# Editing a nanobody against a flavodoxin-like protein

The target is a flavodoxin-like domain-containing protein from Bacillota.

Target sequence: MQIFYFTRTGHCENVAHEIAQSYNKTAHKIDDGKDWGGKINFVKAGAAAAKREVLPVTHDSIQNDDIIVVFPIWAGTLPPAIRGFLQNISANNIIAVTLSGTSSLKAAEKELFSKVYEVKGKPMVAPKEVLLK

Starting nanobody, numbered sequentially along the chain: QVQLVESGGGLVQAGGSLRLSCAASGFTVSENNMYWYRQAPGKEREWVAAINKDSGTARYADSVKGRFTISRDNAKNTVYLQMNSLKPEDTAVYYCNVLATDDSGILRRYWGQGTQVTVSA

A model of the two together, with the target as the first chain:
């Protein structure tokens, strides 16, 4: 099991660390080289996601058969960094953990993953189903 | 235009074997990551196996490792799933699928119609 995350505000990082600790592993950042902080960048993040933009990303090597990817839902869809990350997979089994207030991925986007666990509202903690034990 | 047609399912006794085939059209199998999924009655669809487009390296769910083998025949544009030492728990509809970009560069998963595998005790 290998755990990756994309985050704007740190919530997905915290959830990813919780999951990784249950596997005695570290969480791996997906980095798009952008600063999405602040009110103006929050609006830009929503707009980029709504346009289905794809951003190239950097991350540690994807080595395991099974991976978990933790990310926020932006404008009802995938963040551009996640679209970029998914282009780098190599026939891996990909499990999604999404964080949002109330939003879900659309059916076509859920099909990109073998399983989707949705964390809606607070507290934003790892779903028990993805924890080892 | 992407089409995937599974075949080779059927009824088999526990301990038996089946080979599933997935005939692909509208894309080249050797240029895409290819997957097998399955869905048992009343359960969620689950990943079973995949074959890497670049290396041809196979990956398997833990529940089928050592029993199932994914392969491809590039000349026939076909993916196979060899299923050995079958158990009643393997009873499901088996789906072939491909993870590929559409004309707009957006990643999508395309599914076949499925083939039924029933393993009797």
């Amino acid at each position: 099991m290998q755990i990756f995350y994309f985050t704007r505000t740190g919530h997905c990082e915290n959830v990813a660390h919780e999951i990784a600790q249950s596997y005695n592993k570290t969480a791996h950042k997906i980095d798009d080289g952008k600063d999405w902080g602040g009110k103006i960048n929050f609006v830009k993040a929503g707009a980029a996601a709504a346009k289905r933009e794809v951003l190239p990303v950097t991350h540690d090597s994807i080595q395991n058969d099974d991976i978990i990817v933790v990310f926020p839902i932006w404008a009802g869809t995938l963040p551009p960094a996640i679209r970029g990350f998914l282009q780098n997979i190599s026939a891996n089994n990909i499990i999604a953990v999404t964080l949002s207030g109330t939003s879900s991925l659309k059916a076509a986007e859920k099909e990109l993953f073998s399983k989707v666990y949705e964390v809606k509202g607070k507290p934003m903690v790892a779903p028990k189903e993805v924890l080892l034990k | 235009q992407v089409q995937l047609v599974e075949s080779g399912g059927g009824l088999v006794q526990a301990g038996g074997s089946l080979r599933l085939s997935c005939a692909a059209s509208g894309f080249t199998v050797s240029e895409n990551n290819m997957y097998w999924y399955r869905q048992a009655p009343g359960k969620e669809r689950e990943w079973v196996a995949a074959i890497n487009k670049d290396s041809g390296t196979a990956r398997y769910a833990d529940s089928v490792k050592g029993r199932f083998t994914i392969s491809r025949d590039n000349a026939k544009n076909t993916v196979y799933l060899q299923m050995n030492s079958l158990k009643p728990e393997d009873t499901a509809v088996y789906y072939c699928n491909v993870l590929a970009t559409d004309d707009s560069g957006i990643l999508r998963r395309y599914w076949g119609q499925g083939t039924q595998v029933t393993v009797s005790a």

All structures and outcomes here are computed rather than measured, with each effect judged by comparing how the predicted interfaces score.

## 1. A50→F + I51→F

With A50→F + I51→F, predicted affinity is much lower. Both positions lie in CDR2, where A50 rests against the target's loop residue A91 and I51 only grazes it. The variant cannot be placed on the target with confidence. Two added rings may crowd this spot, though their effects cannot be separated.

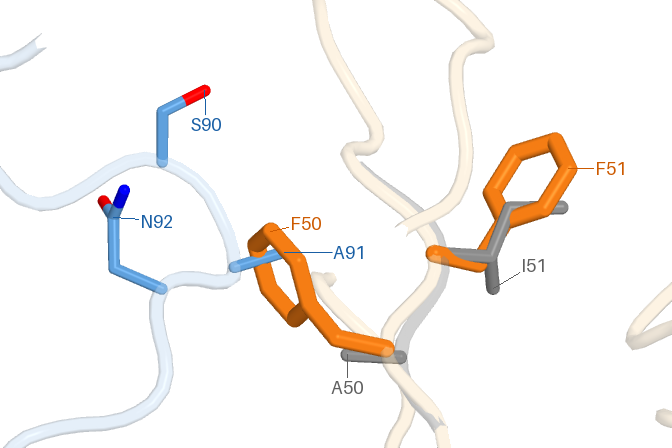
A50→F + I51→F laid onto the parent's pose near target S90, A91 and N92, with old side chains gray, new ones orange and target residues blue. Throughout, dashed lines are the polar contacts of just the one model drawn; a bond that most other predictions lack is treated as absent in the text.

## 2. I51→W + L99→F

The pair I51→W + L99→F is far inferior by the score. W51 skims target A91, just as the isoleucine does. In CDR3, L99 lies against target I89 and L112, whereas F99 keeps only L112. Nearby, the binder's L107 loses its packing on L112, while its R109 gains some there and its N52 settles against A91. The ring may disturb a hydrophobic patch that leucine fits, but W51 could also be responsible.

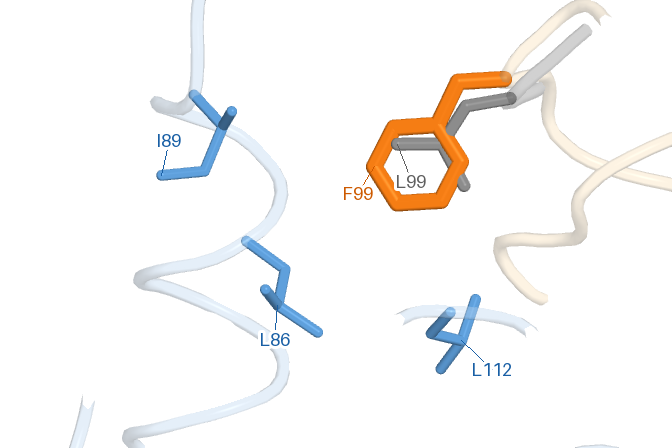
L99→F beside target L86, I89 and L112.

## 3. N32→V + N52→F

Predicted affinity falls sharply with N32→V + N52→F. N32, in CDR1, has no persistent target contact, but N52, in CDR2, lies against target S90 and hydrogen-bonds to it. No reliable pose emerges. Phenylalanine cannot make that bond and needs more room, although the valine might equally upset CDR1.

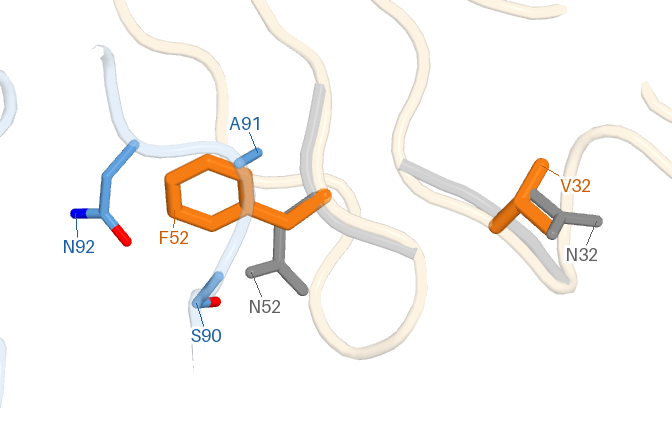
N52→F + N32→V laid onto the parent's pose near target S90, A91 and N92.

## 4. A50→I

A50→I alone gives much lower predicted affinity. Isoleucine still meets target A91, and the binder's N52 now does too, so lost contacts do not explain the drop. My reading is that a branched side chain takes up space the target loop needs, which would also fit the phenylalanine in trial 1.

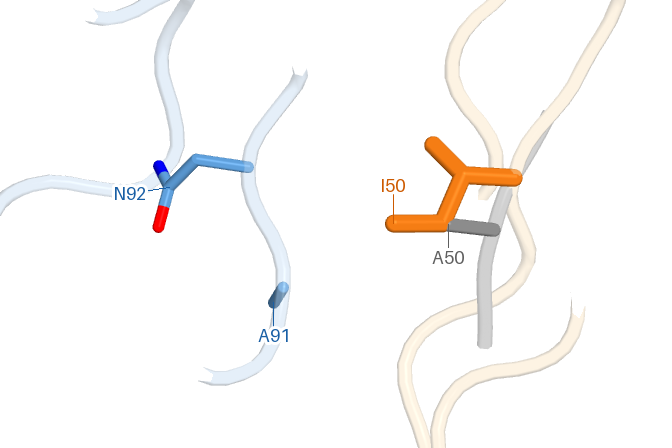
A50→I beside target A91 and N92.

## 5. I106→D + R109→S

By the score, I106→D + R109→S is markedly inferior. In the parent sequence, CDR3's I106 only brushes target R52 and R83, while R109 lies along target E111 and hydrogen-bonds to the backbone of the helical residues E111 and L112. The variant's placement is uncertain. Serine probably cannot reach that backbone as arginine does, but the aspartate may contribute to the loss.

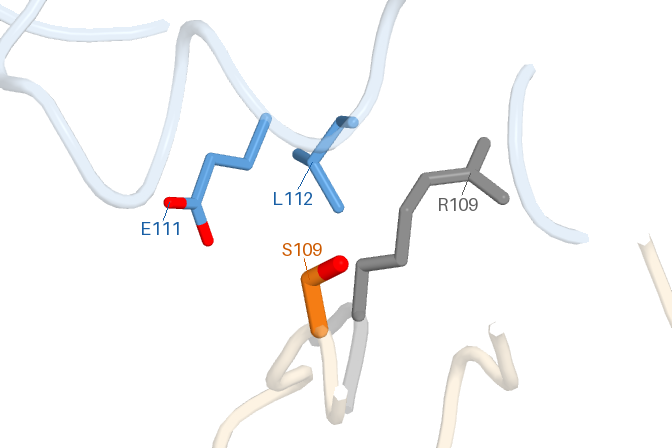
R109→S laid onto the parent's pose near target E111 and L112.

## 6. T101→V

Predicted affinity is far lower after T101→V. This CDR3 threonine makes no lasting target contact, yet the variant has no dependable pose, so the contacts offer no explanation. Valine has nearly the same shape, with a methyl in place of the hydroxyl. That hydroxyl perhaps helps organize the loop.

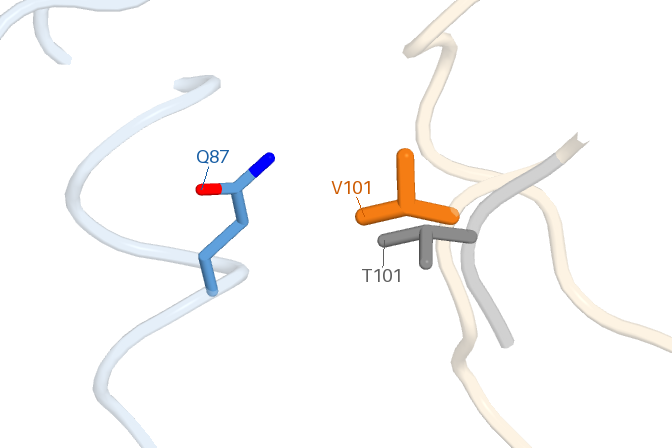
T101→V with target Q87.

## 7. N33→L + I106→E

N33→L + I106→E leaves predicted affinity much lower. CDR1's N33 sits against target A91, and I106 is at the fringe, near target R52 and R83. The complex is no longer confidently modelled. Leucine removes a polar group beside the target loop, while glutamate might be expected to suit the arginines. Both variants with an acid at 106 fare badly, but each carries a second edit.

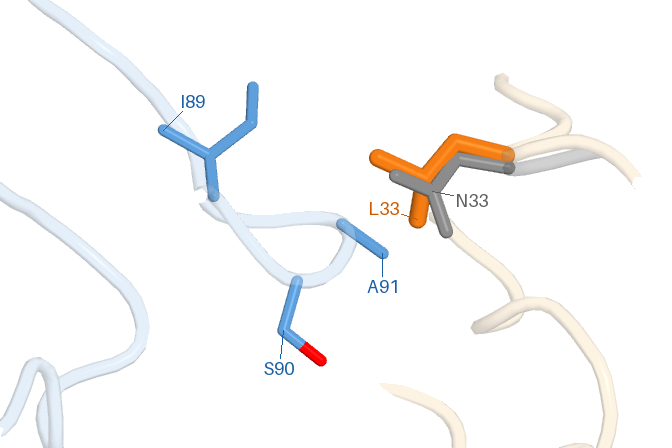
N33→L laid onto the parent's pose near target I89, S90 and A91.

## 8. L107→F

The single edit L107→F is inferior by the score. This CDR3 leucine nestles against target L86 and L112, bridging two helical segments. Phenylalanine keeps L86 but trades L112 for the polar Q87. Shape seems to matter here as well as hydrophobicity.

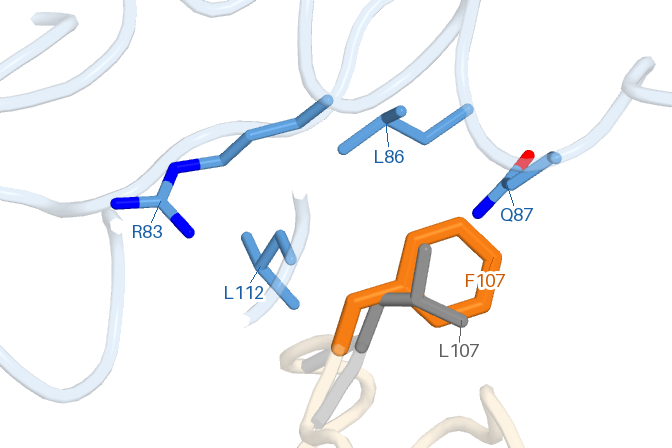
L107→F among target R83, L86, Q87 and L112.

## 9. I106→R

With I106→R, predicted affinity is lower. Where isoleucine makes only glancing contact, arginine presses against target R52, bringing two positive charges together. The binder's L107 also loses its packing on target L112. Repulsion that displaces the loop is a plausible cause, though the earlier acidic variants give no sign that the opposite charge helps.

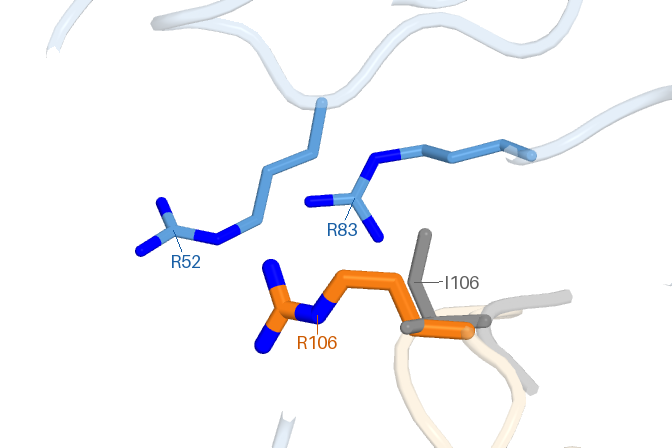
I106→R beside target R52 and R83.

## 10. N52→T + R108→I

Predicted affinity is higher with N52→T + R108→I. T52 gives up the asparagine's hydrogen bond to target S90 but fits against both S90 and A91. Position 108, in CDR3, hardly reaches target L112 with either side chain. Elsewhere, the binder's R59 gains packing on A91 and its L99 loses I89. The compact threonine may suit the target loop better, though the gain belongs to the pair. Both edits enter the parent sequence.

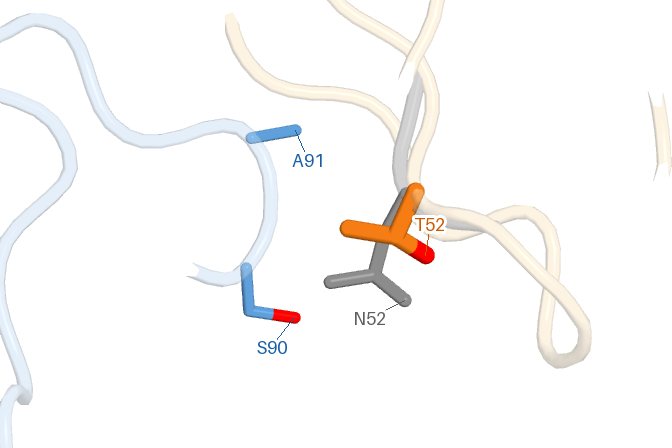
N52→T beside target S90 and A91.

## 11. L107→Y

L107→Y proves inferior by the score to the new parent sequence. Leucine's packing against target L86 and L112 dwindles to a faint touch on L112. Both aromatic replacements weaken the L112 contact, suggesting that a flat ring fits this patch less well than leucine's branched tip.

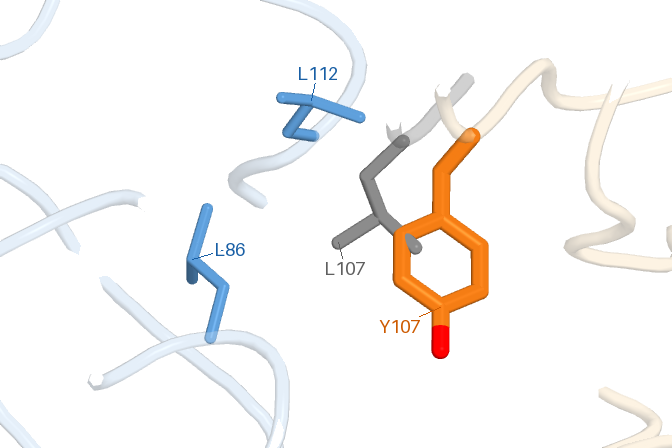
L107→Y beside target L86 and L112.

## 12. A50→R + R109→G

For A50→R + R109→G, predicted affinity is far lower. The first edit puts a long, charged side chain where alanine meets target A91. The second removes the arginine that hydrogen-bonds to the backbone of target E111 and L112. No trustworthy pose results, and either change could plausibly account for that.

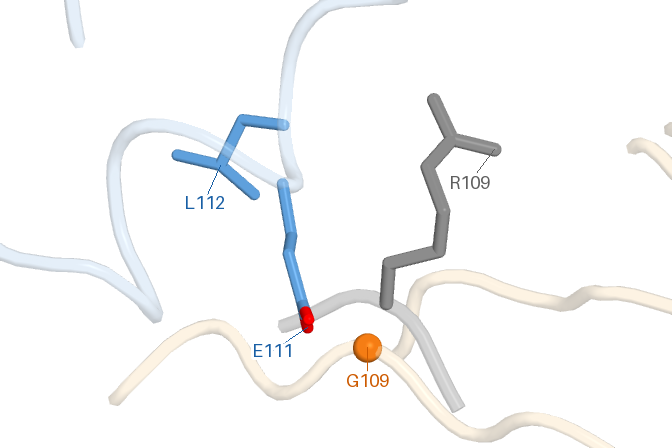
R109→G laid onto the parent's pose near target E111 and L112.

## 13. T52→E + R109→Y

The combination T52→E + R109→Y is greatly inferior by the score. Glutamate replaces the threonine lying against target S90 and A91, and tyrosine replaces the arginine at target E111 and L112. The pose is again unresolved. All three variants lacking R109 share this result, which suggests that its reach and positive charge matter, although none changes it alone.

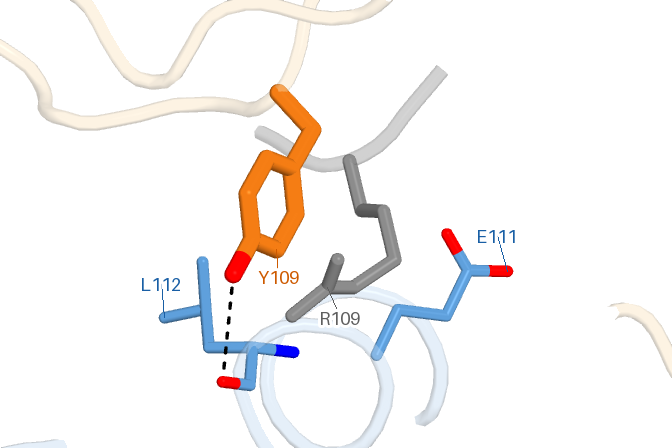
R109→Y near target E111 and L112.

## 14. E31→T

E31→T leaves predicted affinity essentially unchanged. Neither side chain at this CDR1 position stays in contact with the target, consistent with a site outside the interface. The parent sequence keeps E31.

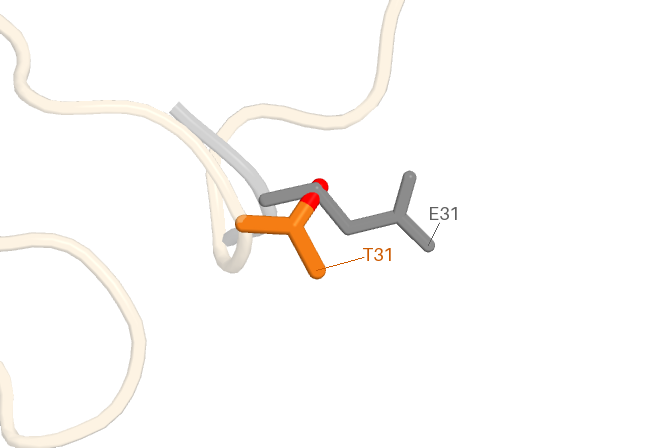
E31→T, with no target residue close enough to be drawn.

## 15. A50→G + K53→R

A50→G + K53→R is superior by the score. Without its methyl group, position 50 only grazes target A91. Also in CDR2, R53 just reaches target Q87, where lysine has no regular contact. These slight contacts do not explain the gain. Glycine may give the target loop room, in keeping with the poor results for every larger residue tried at 50, but the arginine could share the credit. Both edits are carried into the parent sequence.

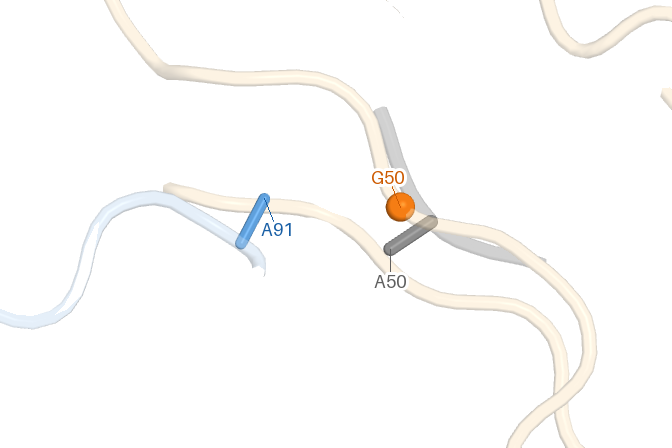
A50→G beside target A91.

## 16. R53→L + L99→P

Predicted affinity drops steeply with R53→L + L99→P. In this parent sequence, R53 lightly touches target Q87 and L99 lightly touches target L112, and neither replacement holds a contact. A salt bridge from the binder's framework residue R45 to target E111 also disappears. Proline may distort the base of CDR3, with effects beyond its own position, though it is not tested separately.

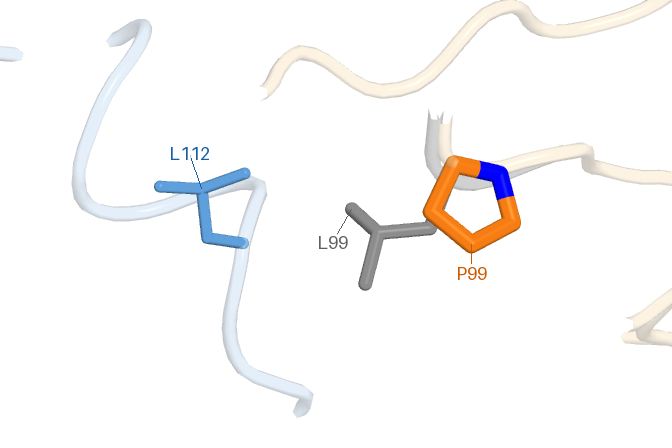
L99→P near target L112.

## 17. Y35→W

Y35→W gives higher predicted affinity. The CDR1 tyrosine packs only against target A91. Tryptophan covers both I89 and A91 and hydrogen-bonds to the backbone of A91 and N92, while the binder's R59 gives up its packing on A91. The indole's broader face and NH donor appear well matched to a loop offering both nonpolar side chains and accessible backbone. The edit is kept.

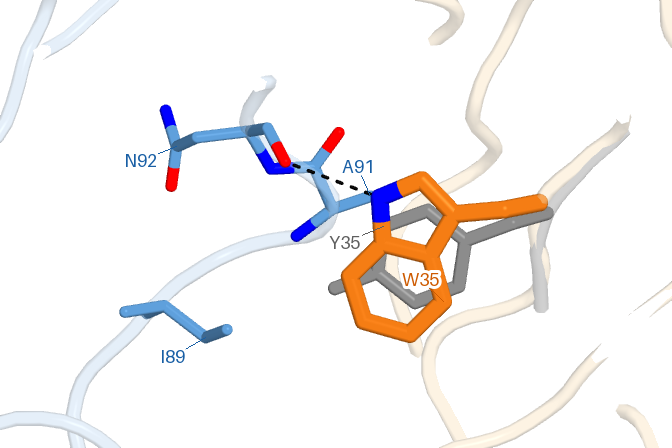
Y35→W beside target I89, A91 and N92.

## What the predictions favor

The best design overall carries Y35→W + A50→G + N52→T + K53→R + R108→I. Its predicted affinity is much higher than that of the starting nanobody, and its interface is modelled with confidence.

Final sequence: QVQLVESGGGLVQAGGSLRLSCAASGFTVSENNMWWYRQAPGKEREWVAGITRDSGTARYADSVKGRFTISRDNAKNTVYLQMNSLKPEDTAVYYCNVLATDDSGILIRYWGQGTQVTVSA

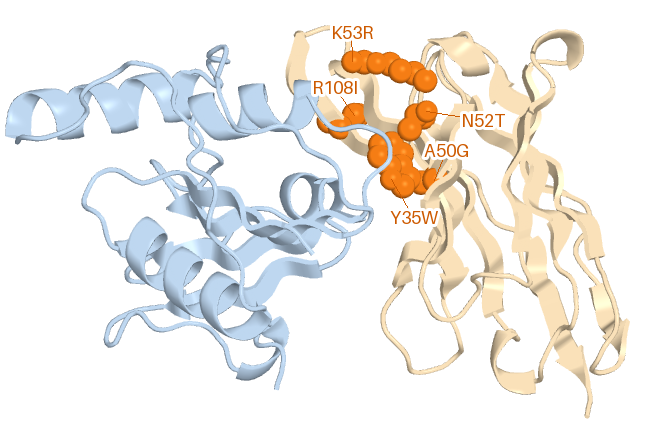
The whole final complex, with the target pale blue, the binder pale orange and side chains that differ from the start as orange spheres.

At the target's I89–N92 loop, the predictions favor a large aromatic hydrogen-bond donor at binder position 35, the only gain traced to a single edit. Around it sit compact residues: N33, which now hydrogen-bonds to the backbone of target I89 and A91, along with G50 and T52. Added bulk at 50 is disfavored, and variants with phenylalanine or glutamate at 52 also do poorly.

At target L86 and L112, the favored shape is aliphatic, with binder L107 touching both and L99 meeting L112. The binder's R109 supplies hydrogen bonds to the backbone of target E111 and L112, and its I106 rests against target R52. The predictions argue against aromatic rings at 107, arginine at 106 and valine in place of T101. They also discourage replacing L99 or R109, though only through paired edits.

Unedited residues complete the modelled interface. Binder R59 and K65 form salt bridges with target D65, as do binder E44 with target K115 and binder R45 with target E111. The framework aromatics Y37, W47 and W111 meet target S114, N93 and E111, respectively. These positions are untested, so keeping their complementary charges and rings rests on the predicted contacts alone.